# Fitting a minibinder to a guanylate kinase-like domain

This site on the guanylate kinase-like domain-containing protein from Cytomitobacter poses a problem of mixed chemistry. Its helices present methionines and isoleucines among arginines and glutamates, so a binder must cover greasy surface without stranding the neighbouring charges.

Target sequence: MISMKKIVVLVGPSGSGKTSLANALSSKGFYKPVTCTTRCKRHNEKNGIDYFFISEEEFINKKYNQELVDYDYVFGTWYGVERAEFQKNDSNIVMPATFKGVSNLKSHFDNVRSVFLNPPNENVLMERMRERMMCEKLINDRILNIRDEMRNMEKCDYVISTDQDLDASCTDLERILCLKNF

Starting binder: SEEDREIDRLFDRMLEDLEERLDRAAHRLAENAGAEGPDEADLREVARILNDYARVLRAKVRFRAARQ

Structure prediction before any mutation:
């Protein structure tokens, strides 16, 4: 049986380990799409690896020419992912996203699988809230956003726990997606 | 089945109760936050309720998957 490559989208509240798991899977043969951004490159970042650092004019051209499969505007900065990033090779693809991003990707591709990362424990949730409350003046709105992100658990194709080490989470994800021993 | 619908409604009632508790705890956290940041006891209560909410959601998802 020939298995089609999968586009695996990691969903969950901040602090659920989406980025860490995506990076761990990338070192195991998944491809992680490179995001375009209009913010300035930082000293320790490399163009084409951390982001494609592009001008606002170039971003707007990509957006209106329908070259982006997902995009968002966050505090004066555009972020977006090109369709071409999903066609670079035959590797399975992994990326963190919001649930809105899952919907956008499913409108462009047939082989998208969403995996909800259950927050690992009470202490992680406290740390996340502490960090956000230092930066936000609408504290209860932020807590309700966490609740709403958790509600997306019912809408995702799969759920995994992240209250285990990172390698175990990679194994669980590969098992539920039937990516091993095929 | 009627039994499955009753269990599903039980999960929904548990989630609604936790949502009400979360709203009250979040309001208390916001009210009690001072110049030095949030009250640690209030923060822990909110985190506990969120953790319980996730556990009930996970149980509901598992219940529905077993019936498909």
């Amino acid at each position: 049986m020939i298995s089609m490559k999968k586009i695996v989208v990691l969903v969950g509240p901040s602090g659920s380990g989406k980025t860490s798991l995506a990076n761990a899977l990338s070192s195991k043969g998944f491809y992680k799409p490179v995001t375009c951004t209009t913010r300035c490159k930082r000293h320790n970042e490399k163009n084409g690896i951390d982001y494609f650092f592009i001008s606002e004019e170039e971003f707007i051209n990509k957006k209106y020419n329908q070259e982006l499969v997902d995009y968002d505007y966050v505090f004066g900065t555009w972020y977006g992912v090109e369709r071409a990033e999903f066609q670079k090779n035959d590797s399975n693809i992994v990326m963190p996203a919001t649930f809105k991003g899952v919907s956008n990707l499913k409108s462009h591709f047939d082989n998208v699988r969403s995996v909800f990362l259950n927050p690992p424990n009470e202490n992680v949730l406290m740390e996340r809230m502490r960090e956000r409350m230092m930066c936000e003046k609408l504290i209860n709105d932020r807590i309700l956003n966490i609740r709403d992100e958790m509600r997306n658990m019912e809408k995702c194709d799969y759920v995994i726990s992240t209250d285990q080490d990172l390698d175990a989470s990679c194994t669980d994800l590969e098992r539920i997606l039937c990516l091993k021993n095929f | 089945s009627e039994e499955d619908r009753e269990i599903d409604r039980l999960f929904d009632r548990m989630l609604e109760d936790l949502e009400e508790r979360l709203d009250r705890a979040a309001h208390r956290l916001a009210e009690n936050a001072g110049a030095e940041g949030p009250d640690e006891a209030d923060l822990r209560e909110v985190a506990r309720i969120l953790n319980d909410y996730a556990r009930v959601l996970r149980a509901k998802v598992r219940f529905r998957a077993a019936r498909q």

All structures and changes in binding described here come from computation, not measurement.

The binder has 68 residues, and any residue numbered above 100 belongs to the target. Binder helix 1 lies against target I143 and R147, while helix 2 runs across M126, M129, M150 and M153. Each variant is built on the working design, meaning the best so far, and compared with it.

## A47K + L57I + R58H

Introduced into the starting design, A47K + L57I + R58H produces a predicted loss in binding. On helix 2, A47 originally rests on target M126, L57 covers M150 and M153, and R58 grazes N118 and M153. The variant cannot be placed reliably. A lysine charge against methionine may be costly, but any of the replacements could be responsible, and none is kept.

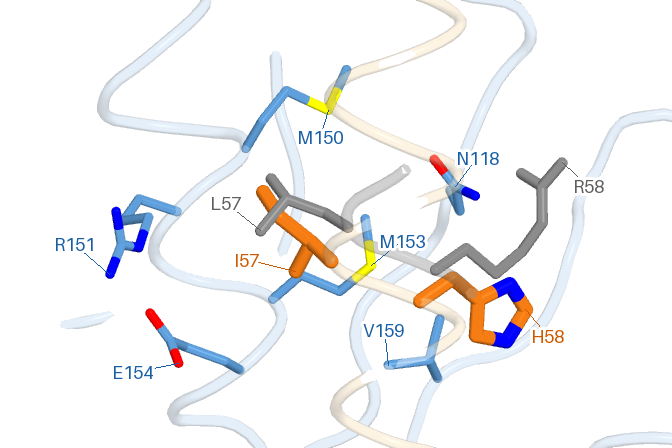
L57I and R58H near target N118, M150, M153 and E154, with old side chains gray, new ones orange and target residues blue. These views use one predicted model apiece and draw its polar contacts as dashes; the text counts only contacts that most of the models share.

## R44M

Predicted binding under R44M is impaired. Binder R44, on helix 2, lies against target M126. Methionine ought to suit that neighbour, and with no dependable pose the contacts do not explain the loss. Arginine stays.

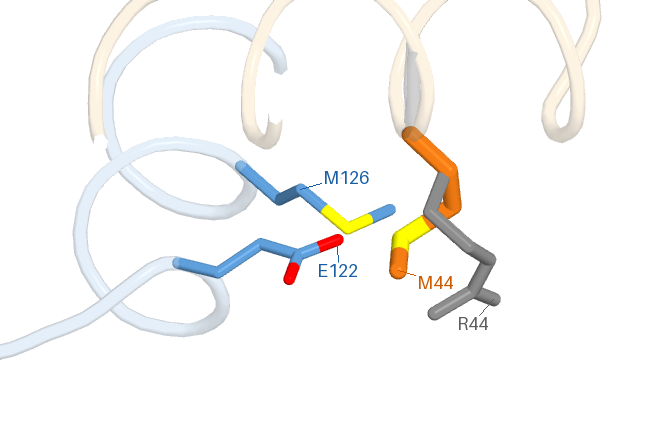
R44M laid onto the earlier pose, beside target E122 and M126.

## D23F + P38L + R48N

For D23F + P38L + R48N, the computed verdict is a loss. Binder D23 on helix 1 and R48 on helix 2 form salt bridges with target R147 and E122 respectively, while P38 in the loop touches M133. The new arrangement is uncertain, but removing both charges is a plausible cost. The starting design stands.

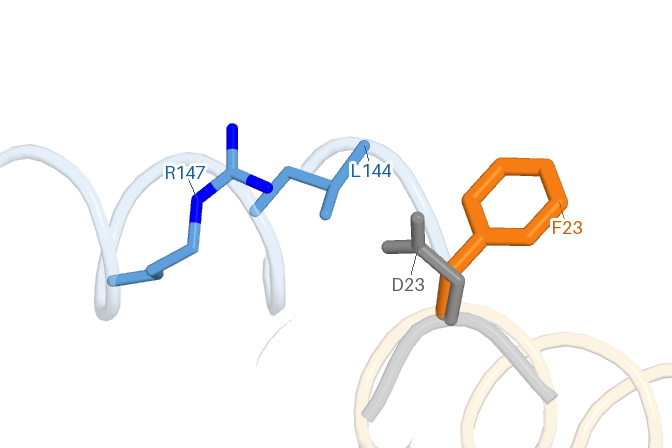
D23F superimposed on the earlier pose, near target L144 and R147.

## L43D

With L43D, modelled binding weakens relative to the working design. Binder L43, early in helix 2, nestles among target M126, M129 and R130. Although the variant has no trustworthy pose, the likely trouble is that aspartate offers less nonpolar surface and is expensive to strip of water. Leucine is retained.

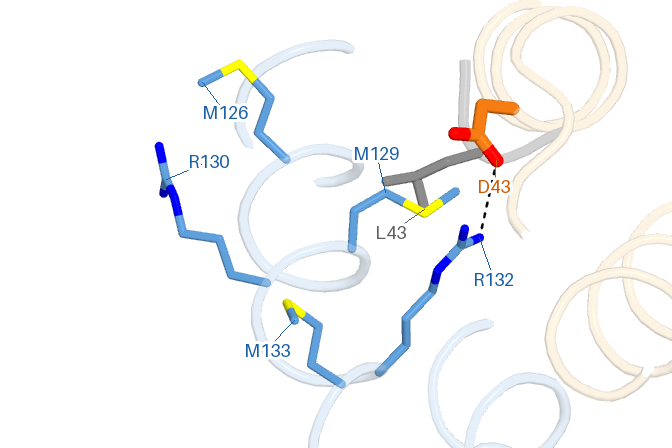
L43D among target M126, M129, R130 and M133.

## L43Q + R48N + L50Y

Placing L43Q + R48N + L50Y in the working design lowers predicted binding. These helix 2 positions supply the leucine on target M126 and M129, the bridge to E122, and another leucine on I146 and M150. No clear pose emerges. Added polarity, lost charge and extra bulk could each contribute, and all are discarded.

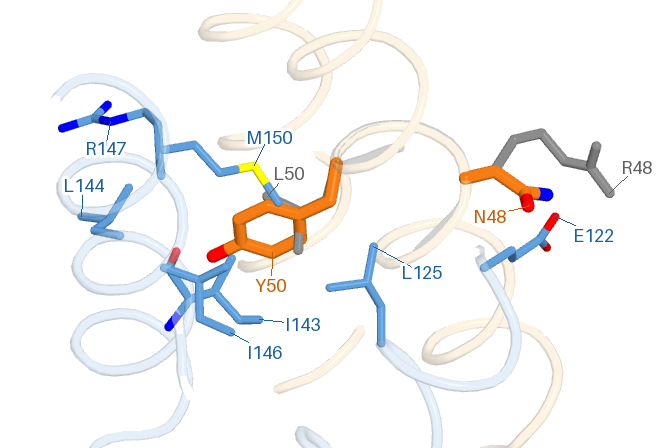
L50Y and R48N overlaid on the earlier pose, with target E122, I146, R147 and M150.

## L29I + E40A + L50N

Binding under L29I + E40A + L50N is predicted to be severely impaired. Beforehand, L29 on helix 1 touches target M133 and I139, E40 on helix 2 pairs with R130, and L50 covers I146 and M150. I suspect the polar asparagine facing that hydrophobic patch, though the new contacts are unresolved. Nothing carries forward.

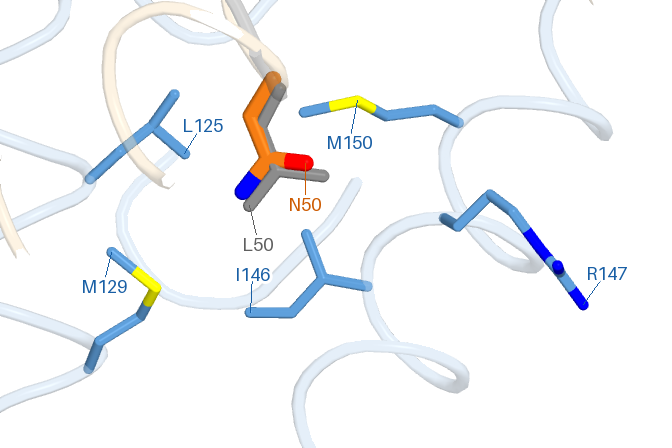
L50N laid onto the earlier pose, facing target M129, I146 and M150.

## L57R

The computed verdict on L57R is a gain. Leucine at this helix 2 position contacts target M150 and M153. Arginine keeps M153, lies along R151 and forms a salt bridge with E154. Its long stem probably preserves some packing while the bridge outweighs repulsion from R151. Elsewhere, binder A47 picks up E122 and L29 leaves M133. L57R enters the working design.

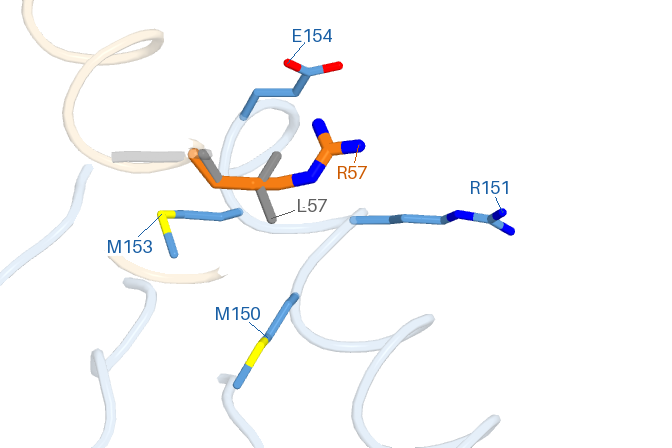
L57R beside target M150, R151, M153 and E154.

## E19Y + E40Q + R58H

With E19Y + E40Q + R58H, expected binding falls far below that of the working design. There, E19 on helix 1 leans on target R147 and pairs with R151, E40 pairs with R130, and R58 only brushes the surface around V159. The variant's placement is unclear. Losing the acid between two target arginines may matter, but is not tested alone. The set is dropped.

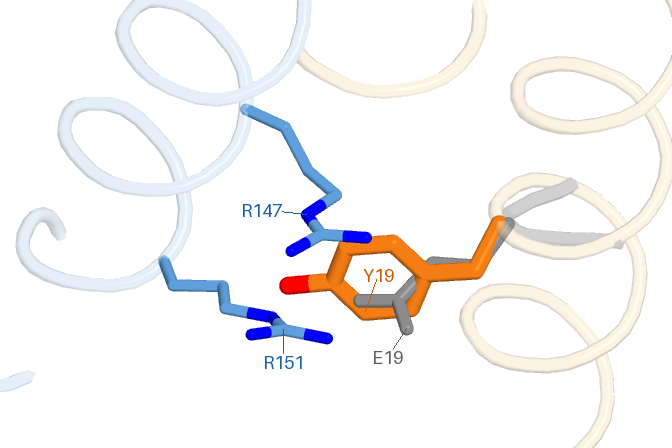
E19Y superimposed on the earlier pose, with target R147 and R151.

## Y53F + R57L + R58Y

Introducing Y53F + R57L + R58Y produces a large predicted loss. Binder Y53, on helix 2 against target R147 and M150, loses its hydroxyl, and the lightly engaged R58 becomes aromatic. There is no reliable pose to inspect, but reverting R57 removes its bridge to E154 and probably explains part of the decline. The working design is unchanged.

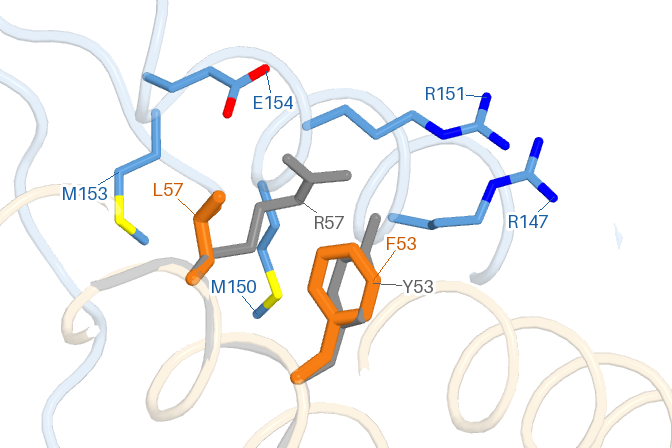
R57L and Y53F overlaid on the earlier pose, near target R147, M150, M153 and E154.

## E19F + A54G + R57S

Modelled binding under E19F + A54G + R57S is greatly impaired. Phenylalanine and serine cannot reproduce the salt bridges to target R151 and E154, and glycine removes a helix 2 methyl group that touches M150. Without a settled pose or separate variants, these effects cannot be untangled. The combination is set aside.

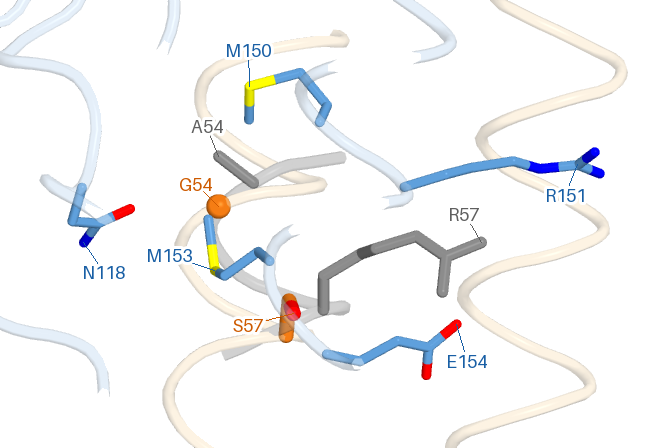
R57S and A54G near target N118, M150, R151 and E154.

## E19Q + R44L + K60R

For E19Q + R44L + K60R, the prediction is a large loss. Binder E19 gives up the charge that pairs with target R151, R44 on M126 becomes leucine, and K60, a helix 2 partner of E154, stays positive. The new contacts are unknown. The first two replacements seem the likelier causes, particularly given R44M, and none is adopted.

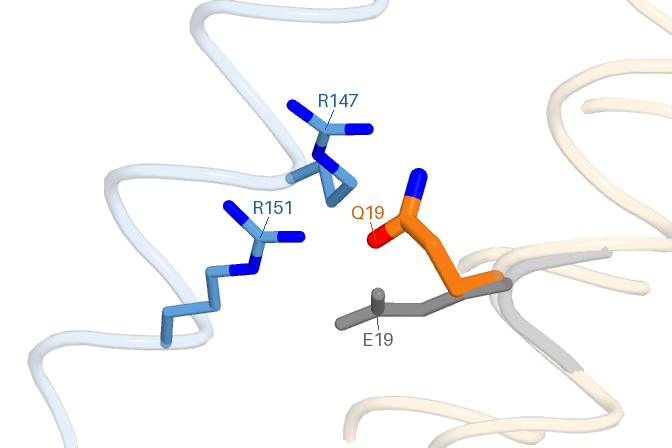
E19Q laid onto the earlier pose, beside target R147 and R151.

## E40N + R58L + A65R

With E40N + R58L + A65R, predicted binding improves greatly over the working design. Binder N40 trades the salt bridge with target R130 for a hydrogen bond and touches M126. L58 settles on M153 and V159, which arginine only skimmed. Near the end of helix 2, where alanine had no steady partner, R65 donates hydrogen bonds to the backbone of C156 and D157.

Better hydrophobic fit and new polar contacts plausibly outweigh losing the K60 bridge to E154 and the A47 contact with E122, though no single replacement can claim the credit. A charge at position 40 is evidently dispensable in this setting. All three carry forward.

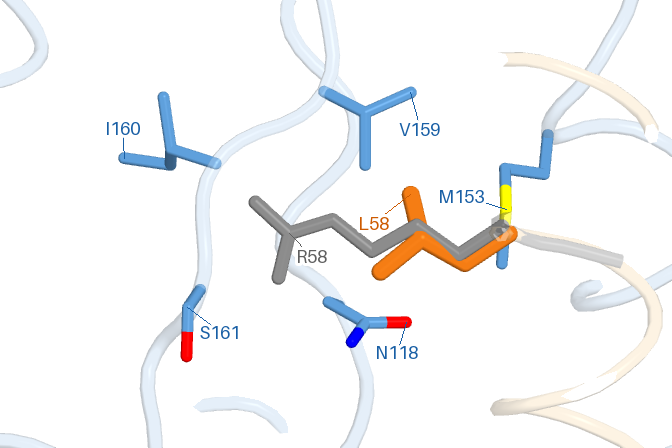
R58L near target N118, M153, V159 and S161.

## A26L + A47I + Y53F

Added to the working design, A26L + A47I + Y53F produces a computed loss in binding. On helix 1, L26 extends alanine's contact with target I143 to N140 and L144. I47 adds E122 to L125 and M126, while F53 keeps R147 but loses M150.

Contacts also shift elsewhere: binder E19 gains a bridge to R147, P38 replaces L29 on I139, and V46 leaves M129. The larger side chains reach more surface, but this rearrangement or the change at position 53 may offset that. The variant is not kept.

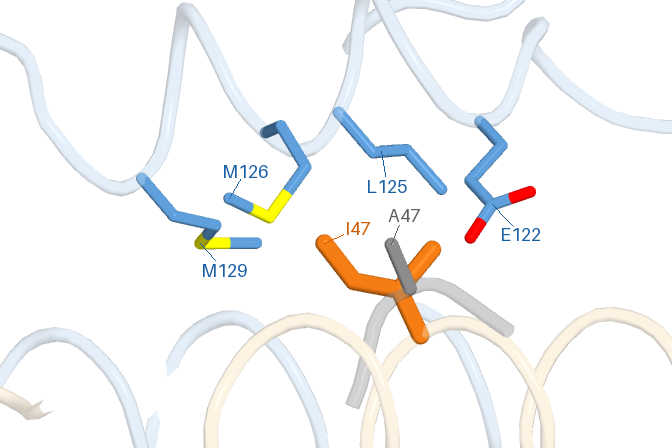
A47I among target E122, L125, M126 and M129.

## D39E + N51H + R57W

Under D39E + N51H + R57W, expected binding is sharply impaired. Binder D39 in the loop has no consistent target contact, N51 on helix 2 touches E122, and R57 bridges to E154. The variant cannot be positioned with confidence, but a bulky, neutral tryptophan cannot supply that bridge, which may contribute. The working design stands.

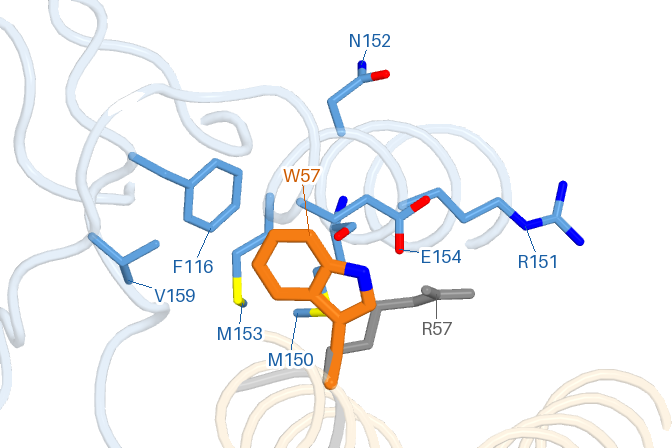
R57W superimposed on the earlier pose, near target M150, R151, M153 and E154.

## A26L + A47I + A54G

The computed verdict on A26L + A47I + A54G is a large gain. L26 again spreads over target N140, I143 and L144, and I47 over E122, L125 and M126. Binder A54 had rested on P119 and M150; G54 instead makes a backbone hydrogen bond to N118. Glycine usually destabilizes a helix, but removing the methyl may allow a closer approach here.

This variant differs from A26L + A47I + Y53F only in keeping Y53 and introducing G54, so one or both account for the contrast. The earlier loss involving A54G may reflect its companions or its different background. All three replacements are kept.

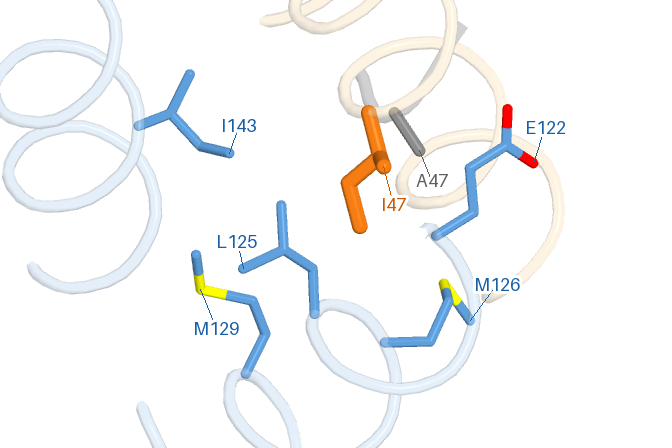
A47I beside target E122, L125, M126, M129 and I143.

## The resulting design and what the target wants

The best design overall carries A26L + E40N + A47I + A54G + L57R + R58L + A65R. It has a confidently modelled interface and is predicted to bind far better than the start.

Final binder: SEEDREIDRLFDRMLEDLEERLDRALHRLAENAGAEGPDNADLREVIRILNDYGRVRLAKVRFRRARQ

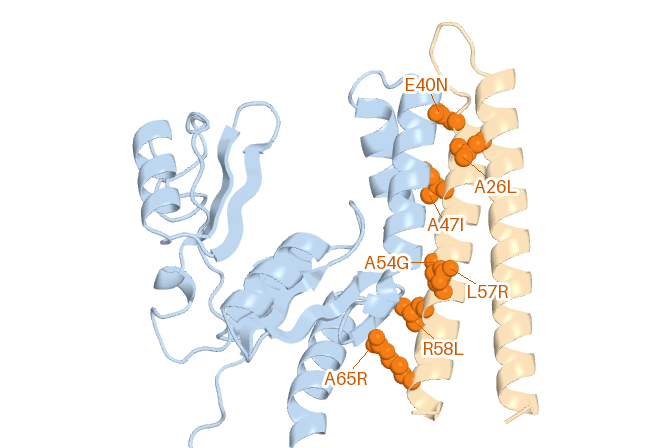
The final complex, with the target pale blue, the binder pale orange and side chains that differ from the start as orange spheres.

The predictions favor an aliphatic core: binder L43 and I47 on target M126; L22, L26, V46 and L50 around I143; and L58 and V61 on M153 and V159. In the middle of helix 2, they favor tyrosine at 53 against M150 together with glycine at 54 beside N118.

Around that core, they favor complementary polar groups: an acid at binder position 19 for target R147 and R151, and arginines at 48 for E122, at 55 for D163 and at 65 for the backbone around C156. Arginine at 57 is the only gain shown in isolation, although in the final model it lies along M150, R151 and M153 while R64 supplies the bridge to E154.

The clearest things to avoid are aspartate at binder position 43 and methionine in place of R44. More tentatively, since the evidence comes from combined replacements, the predictions favor keeping L50 aliphatic and preserving the charges at 19, 48 and 57.